# A nanobody interface on a bacterial UPF0637 protein

The target is the bacterial UPF0637 protein SAMN04487944_11436, or possibly one domain of it, and the binder is a 114-residue nanobody.

Target sequence: MTFNGFNKEDFETFYIEGLDERMSAIQERIQPKFRAINELIIEDLEKTVGHPMHLHIAKHARRTVNPPKDTWSAYCHDKRGYKKHPHFQIGLWHDNLFIWLAYIYELPHKTEIAEKFLRDIDTIKSLIPQNYEISLDHMKNEAEPITQVNLAKSLERFKKVKKGEFLIGRKFNSSDPVVHDGKALIKEIKDTFQTVSPLYLSSMK

Starting nanobody: DVQLQESGGGLVQAGGSLRLSCAASGSTSNINVMGWWRQAPGKEREFVARIFYSGNTRLADSVKGRFTISIDSAENTLALQMNRLKPEDTAVYYCFAFNYDMYWGQGTQVTVSS

A model of the two together, with the target as the first chain:
């Protein structure tokens, strides 16, 4: 299977006006690339986490007026849904590609997971490279480098705020050469998922 | 269960070298990262180095250029090569491994005399 990365046209999808038109572009341009990525990474991901993983592609089915500002694929142990579970994501905003391990607000055991991460916070810092980022809201195109965020404060917010979220991983500007180089991007996806996999495994127990 | 056994500690003069080893046994199939922390008398534990089975490494700033971490994934054996040792490196060195939980060894003493 050949994957040649994402090009400018893929990111320009999010400038297309109209819900139907943007969804057609997402489905025609971007979603096939998510399926190609899956074919190239799924065995490595399953070896990394030690069990089967399933691809979910965002459908944006609840939108009736406003076109989506991002789109993504997710990897989760559950075939039927991912939002209520820890999951990995690969997706696009108009100006970047993101790779996350995500704990979004629908997750039912947030307090227990957050407490575990707080207890192990120094070990987590030792595992995660300095060029990694934290996002607190999967609905916003916002993230901060792990070196500039108070990780304990982020995890306390995730624990105590009803709709608090915690996403950790990497972003690449849409202009970054890595994004346009399929082999390089696949390597970065695999490296990112492996790097954050200890948190995933810890949270699944 | 994972059991970790450190070896290779001892007494060495400043400027000298030591090689620490850590053998993992038990339920090792899902270990994907191993590393070292150390604790000097009267101090908190501090990170030294870690390595993923993919080969990705990270070392603390205080040991970069002097220490090298490596892993034999087939034997589940971790090594820390410590060169140009300083009295400040004196500590108990603990091996750790991570799969679903964090596992620690009992520690091995390293003493660097001036």
């Amino acid at each position: 299977m050949t994957f040649n990365g994402f090009n400018k046209e893929d990111f320009e999808t999010f400038y297309i006006e109209g819900l139907d038109e943007r969804m057609s572009a997402i489905q025609e341009r971007i979603q096939p690339k998510f399926r190609a990525i899956n074919e190239l990474i799924i065995e490595d991901l399953e070896k990394t986490v030690g069990h089967p993983m399933h691809l979910h592609i965002a459908k944006h089915a609840r939108r009736t007026v406003n076109p989506p500002k991002d789109t993504w694929s997710a990897y989760c142990h559950d075939k039927r849904g991912y939002k209520k579970h820890p999951h990995f994501q690969i997706g696009l905003w108009h100006d970047n590609l993101f790779i996350w391990l995500a704990y979004i607000y629908e997750l039912p055991h947030k307090t227990e997971i957050a407490e575990k991460f707080l207890r192990d916070i120094d070990t987590i810092k030792s595992l995660i490279p300095q060029n990694y980022e934290i996002s607190l809201d999967h609905m916003k195109n916002e993230a901060e480098p792990i070196t500039q965020v108070n990780l304990a404060k982020s995890l306390e917010r995730f624990k105590k705020v009803k709709k608090g979220e915690f996403l950790i991983g990497r972003k690449f500007n849409s202009s970054d050469p890595v994004v346009h180089d399929g082999k390089a991007l696949i390597k970065e996806i695999k490296d990112t998922f492996q790097t954050v996999s200890p948190l995933y495994l810890s949270s699944m127990k | 269960d994972v059991q970790l056994q450190e070896s290779g500690g001892g007494l060495v003069q400043a400027g000298g070298s030591l090689r620490l080893s850590c053998a993992a046994s038990g339920s090792t199939s899902n270990i994907n990262v191993m590393g070292w922390w150390r604790q000097a008398p009267g101090k908190e534990r501090e990170f030294v180095a870690r390595i993923f089975y993919s080969g990705n490494t990270r070392l603390a700033d205080s040991v970069k250029g002097r220490f090298t971490i490596s892993i034999d994934s087939a034997e589940n054996t971790l090594a820390l090569q410590m060169n140009r040792l300083k009295p400040e490196d004196t500590a108990v060195y603990y091996c750790f491994a991570f799969n679903y939980d964090m596992y620690w060894g009992q520690g091995t003493q390293v003493t660097v005399s001036s």

The site consists mainly of two helical stretches of the target, Arg119 to Leu127 and Asp191 to Ser202, with the loop residues Ile128, Pro129 and Lys205. Numbering is sequential along each chain; below, residues up to 114 are the binder's and higher ones the target's. All structures and changes in binding are predicted, not measured. Each step makes one replacement in the best design so far, called the reference.

## CDR3 and CDR2 against the helices

It seems from the prediction that the F98W variant binds more strongly than the starting design. With Phe98 in CDR3, the binder has no reliable placement, whereas Trp98 rests against target Thr123, Leu127, Pro198 and Ser202. The larger ring probably helps by spanning both helices. This variant becomes the reference.

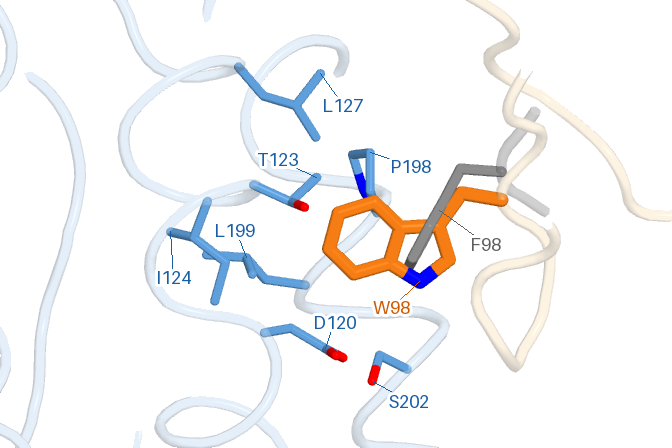
F98W near target Thr123, Leu127, Pro198 and Ser202, with the old side chain gray, the new one orange and target residues blue. Only one of the repeated predictions is pictured each time, with dashes for its possible hydrogen bonds; the text counts only contacts that most of the models share.

As long as F52S is included, the binder is expected to fall far short of the reference. Phe52, in CDR2, covers target Gln194, Thr195 and Pro198; with serine, the complex cannot be placed with confidence. A small polar group presumably cannot replace the ring's broad surface.

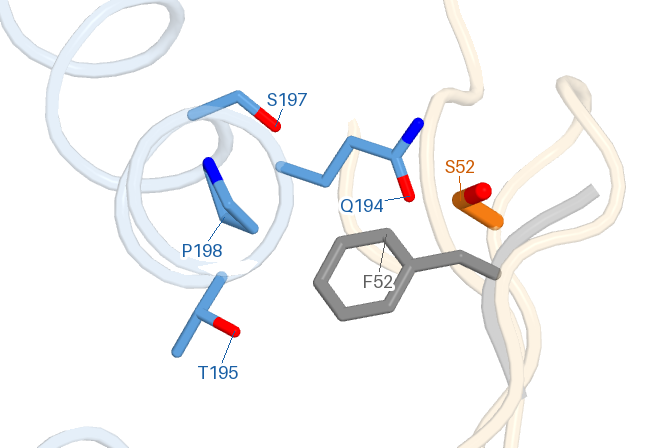
F52S beside target Gln194, Thr195 and Pro198.

R58Q is predicted to be highly unfavorable for binding. Arg58, also in CDR2, hydrogen bonds to the backbone of target Ser126, while the glutamine variant has no dependable binding position. Glutamine may lose that bond without offering anything in exchange.

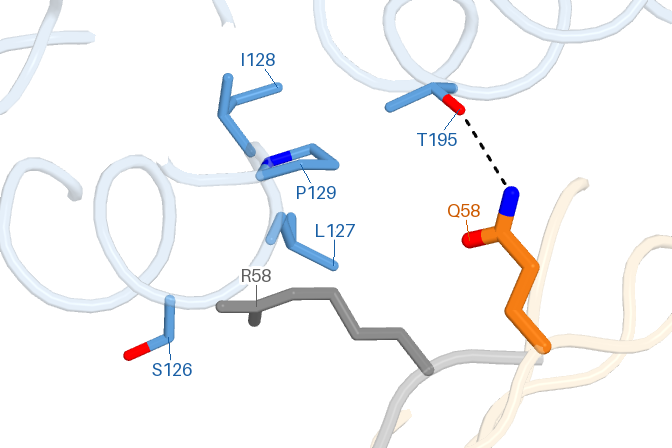
R58Q near target Ser126, Leu127 and Pro129.

The F52T variant appears in the model to bind less strongly than the reference. The packing of Phe52 on Gln194, Thr195 and Pro198 again gives way to an uncertain placement. The setback is smaller than with serine, but threonine too seems a poor substitute for the ring, and Phe52 stays.

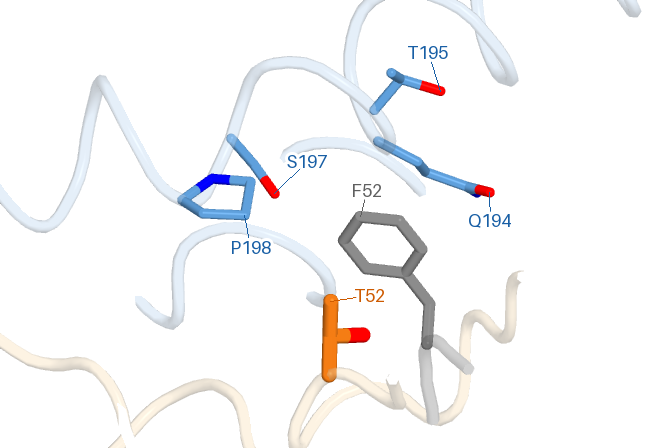
F52T beside target Gln194, Thr195 and Pro198.

## The CDR3 loop

With M102P included, the binder is expected to outbind the reference by a wide margin. Met102 lies against target Asp120 and Thr123, and proline keeps only the Asp120 contact. Framework Trp37 also leaves Thr123, but Asn56 gains hydrogen bonds to Asp191 and Gln194, and Arg58 gains one to the Leu127 backbone. Proline restricts the backbone, which may hold CDR3 in a shape that seats CDR2 better. The replacement is carried forward.

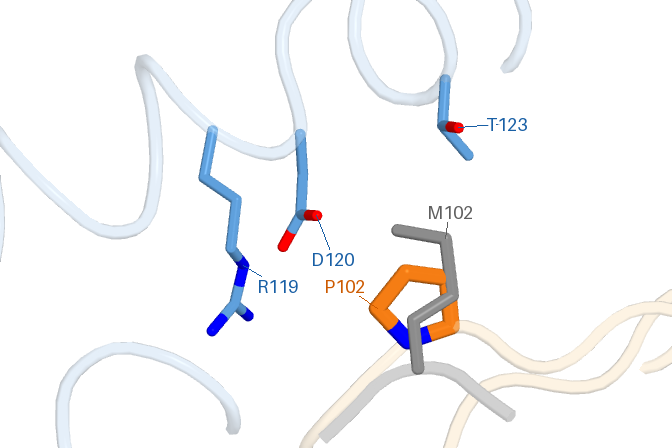
M102P near target Arg119, Asp120 and Thr123.

Y100G is computed to be favorable for binding. Tyr100 leans on target Leu201 and Lys205, whereas Gly100 hydrogen bonds to Ser202 through its backbone. Lys205 now forms a hydrogen bond with Asn99 and a salt bridge with Asp101, while Trp98 trades Leu127 for Asp120. Removing the ring plausibly lets the neighboring polar residues reach the lysine. Gly100 joins the reference.

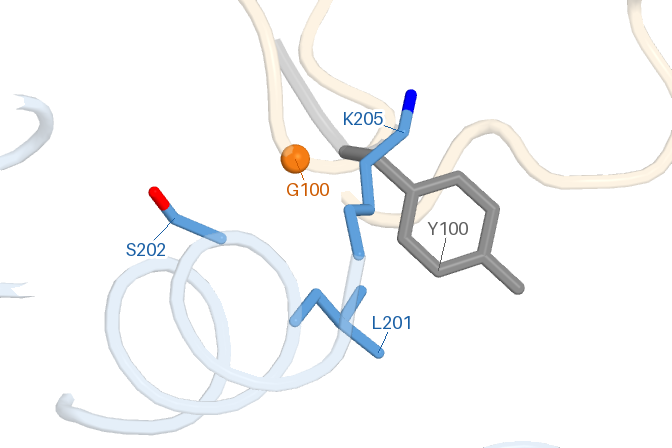
Y100G near target Leu201, Ser202 and Lys205.

## The far end of CDR2

The model suggests that the N56H variant binds less strongly than the reference. Asn56 hydrogen bonds to target Asp191 and Gln194 and also packs against the latter; histidine retains only the Asp191 bond. The compact amide seems better suited to engaging two partners, and it is kept.

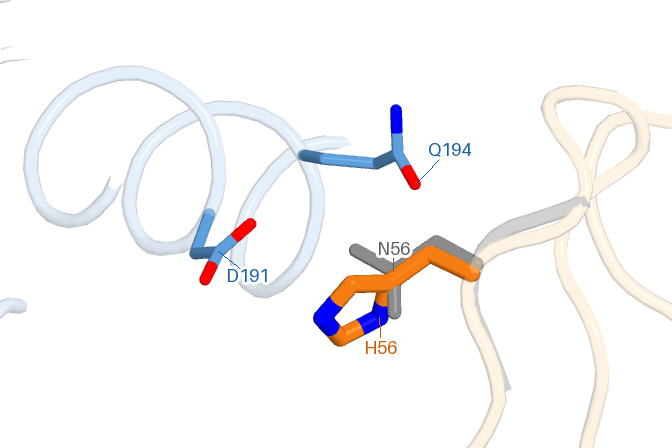
N56H beside target Asp191 and Gln194.

Provided it carries R58L, the binder is predicted to outbind the reference. Arg58 bonds to the backbone of target Ser126 and Leu127 and touches Pro129; leucine keeps only the Pro129 contact. However, Arg50 now bonds to the Leu127 backbone, framework Phe47 meets Ser126, and Asn56 switches from Asp191 to Thr195. Gly100 loses its Ser202 bond, but Asp101 is relieved of a close approach to the like-charged Asp120. Leucine probably supplies a nonpolar surface for the proline, as glutamine would not, while leaving the backbone to Arg50. This variant becomes the reference.

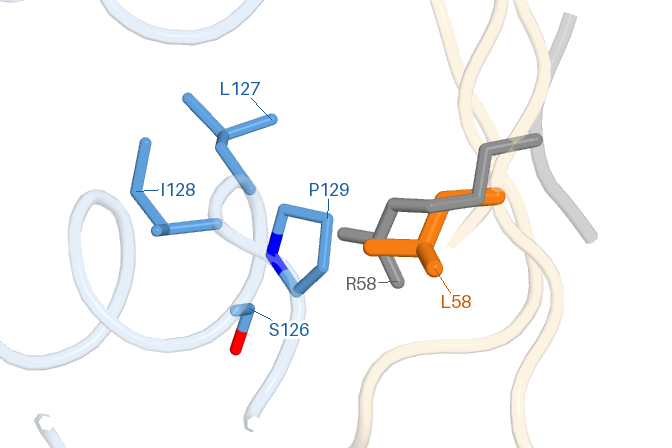
R58L near target Ser126, Leu127 and Pro129.

## CDR3 near Arg119 and Lys205

D101E is predicted to be about neutral for binding. Asp101 forms salt bridges with target Arg119 and Lys205, but glutamate only grazes them, and Asn99 loses its bond to Lys205. The contacts do not explain the unchanged outcome, although the retained negative charge may still attract both residues. The reference keeps Asp101.

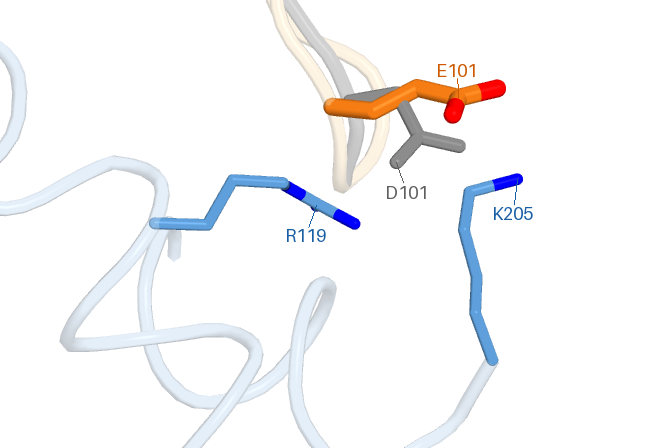
D101E near target Arg119 and Lys205.

It seems from the model that the G100L variant binds far less strongly than the reference. Gly100 only brushes target Leu201, Ser202 and Lys205, whereas leucine packs on Leu201. Trp37 gains a contact with Asp122, and Trp98 with Ile124 and Leu127. Yet Asn32, in CDR1, loses its hold on Ser197 and Leu201, and Arg50 stops packing against Leu127. As with tyrosine, bulk here appears to displace more useful interactions, so glycine stays.

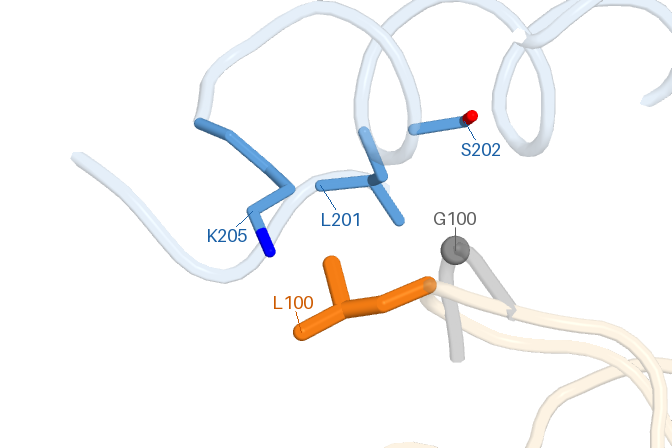
G100L near target Leu201, Ser202 and Lys205.

## Along the stretch from Arg119 to Pro129

As long as R50N is included, the binder is expected to underperform the reference badly. Arg50, in CDR2, both lies against target Leu127 and bonds to its backbone, while asparagine scarcely reaches Ser126 or Leu127. Asn56 reverts from Thr195 to Asp191. A renewed Trp98 contact with Leu127 and a Gly100 bond to Ser202 do not compensate. Asparagine is probably too short.

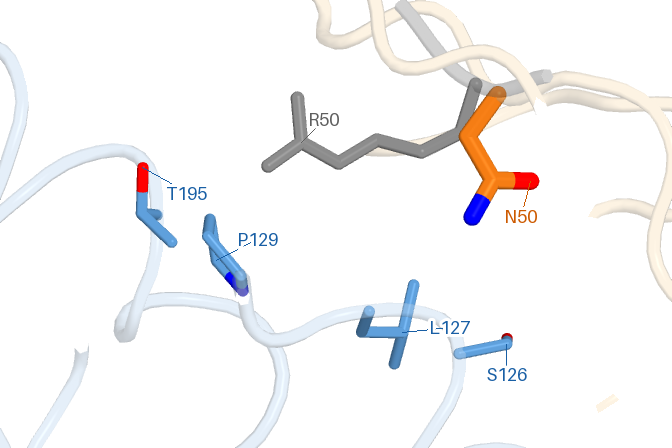
R50N near target Ser126, Leu127 and Thr195.

P102M is computed to be strongly unfavorable for binding. The restored methionine touches target Thr123 instead of proline's partner Asp120, and binder Phe96 loses Thr123, although Leu58 gains Leu127. Methionine may crowd out Phe96 as well as loosening the loop. Proline is retained.

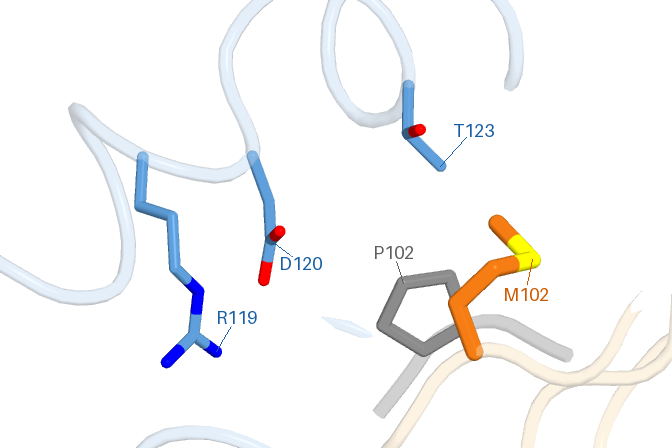
P102M near target Asp120 and Thr123.

The L58V variant is predicted to bind less strongly than the reference. Leu58 rests on target Pro129, but valine makes no lasting contact, and the bond from Asn56 to Thr195 disappears. Nonpolar character seems insufficient without leucine's reach, so Leu58 remains.

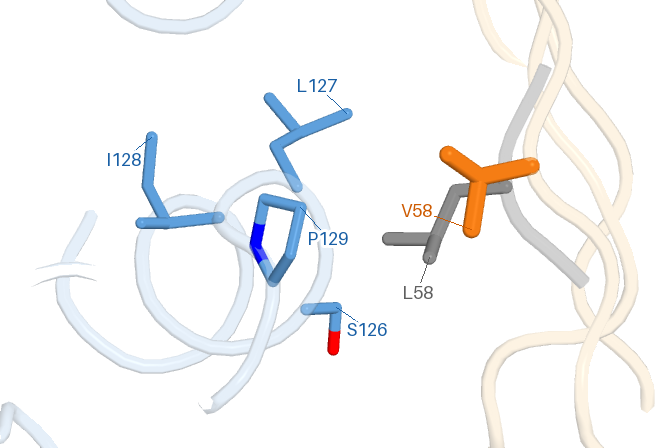
L58V near target Leu127 and Pro129.

With R50K included, the binder is expected to trail far behind the reference. Lysine preserves the charge and the bond to the target's Leu127 backbone, but not arginine's packing on that residue. Phe47 leaves Ser126, and both Phe52 and Asn56 lose Thr195. Asn56 gains packing on Gln194, Trp98 on Leu127, and Gly100 bonds to Ser202, without making up the difference. Charge and a hydrogen bond are apparently not enough.

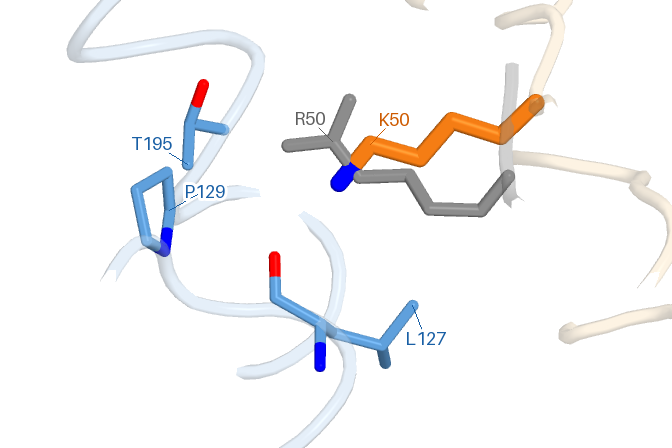
R50K near target Leu127, Pro129 and Thr195.

R50V is modelled as highly unfavorable for binding. Valine keeps the packing on target Leu127 but cannot supply the bond to its backbone. Asn56 exchanges Gln194 and Thr195 for Asp191, and Phe96 loses Leu127, while the Ser54 backbone gains a bond to Gln194. Together, the replacements at position 50 suggest that packing and hydrogen bonding are both needed, and arginine stays.

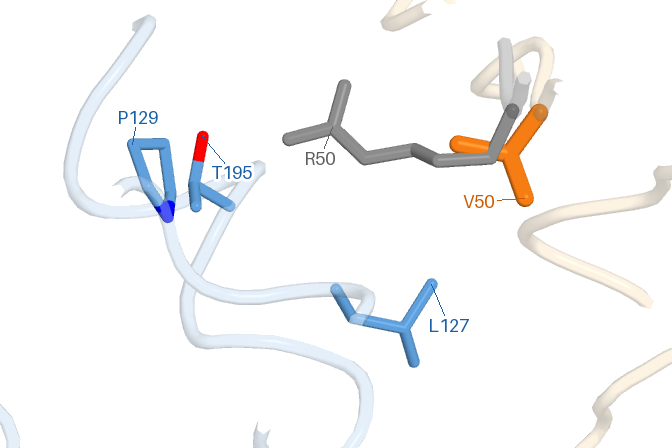
R50V near target Leu127, Pro129 and Thr195.

## The interface as a whole

The best design carries R58L/F98W/Y100G/M102P. It has a confidently modelled interface and is predicted to bind far better than the starting nanobody.

Final sequence: DVQLQESGGGLVQAGGSLRLSCAASGSTSNINVMGWWRQAPGKEREFVARIFYSGNTLLADSVKGRFTISIDSAENTLALQMNRLKPEDTAVYYCFAWNGDPYWGQGTQVTVSS

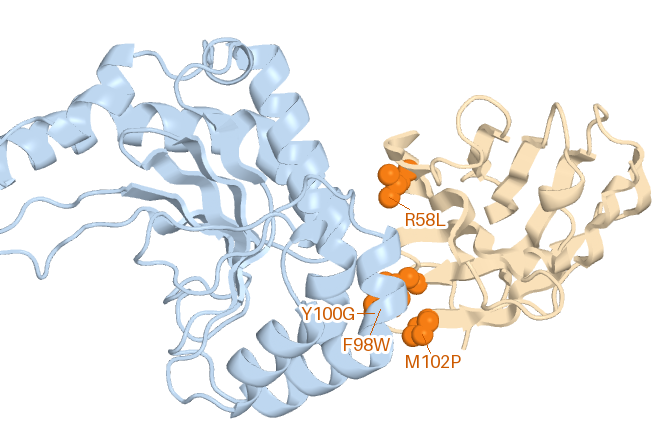
The final complex, with the target pale blue, the binder pale orange and side chains that differ from the start as orange spheres.

The predictions favor aromatic rings against the target's helices: Trp98 on Asp120, Thr123 and Pro198, and Phe52 on Gln194, Thr195 and Pro198. They favor Arg50 for both packing and hydrogen bonding at Leu127, Leu58 to reach Pro129, and the small amide of Asn56 beside Gln194 and Thr195. In CDR3 they favor glycine at 100 and proline at 102, with either acidic residue at 101 facing Arg119 and Lys205. Binder Asn32, Trp37, Phe47, Ser54, Phe96 and Asn99 also make contacts, but their preferences are untested.

The choices to avoid, on these predictions, are small polar residues at 52, histidine at 56, glutamine or valine at 58, bulk at 100 and methionine at 102. The same holds for every substitute tried for Arg50, even the similarly charged lysine.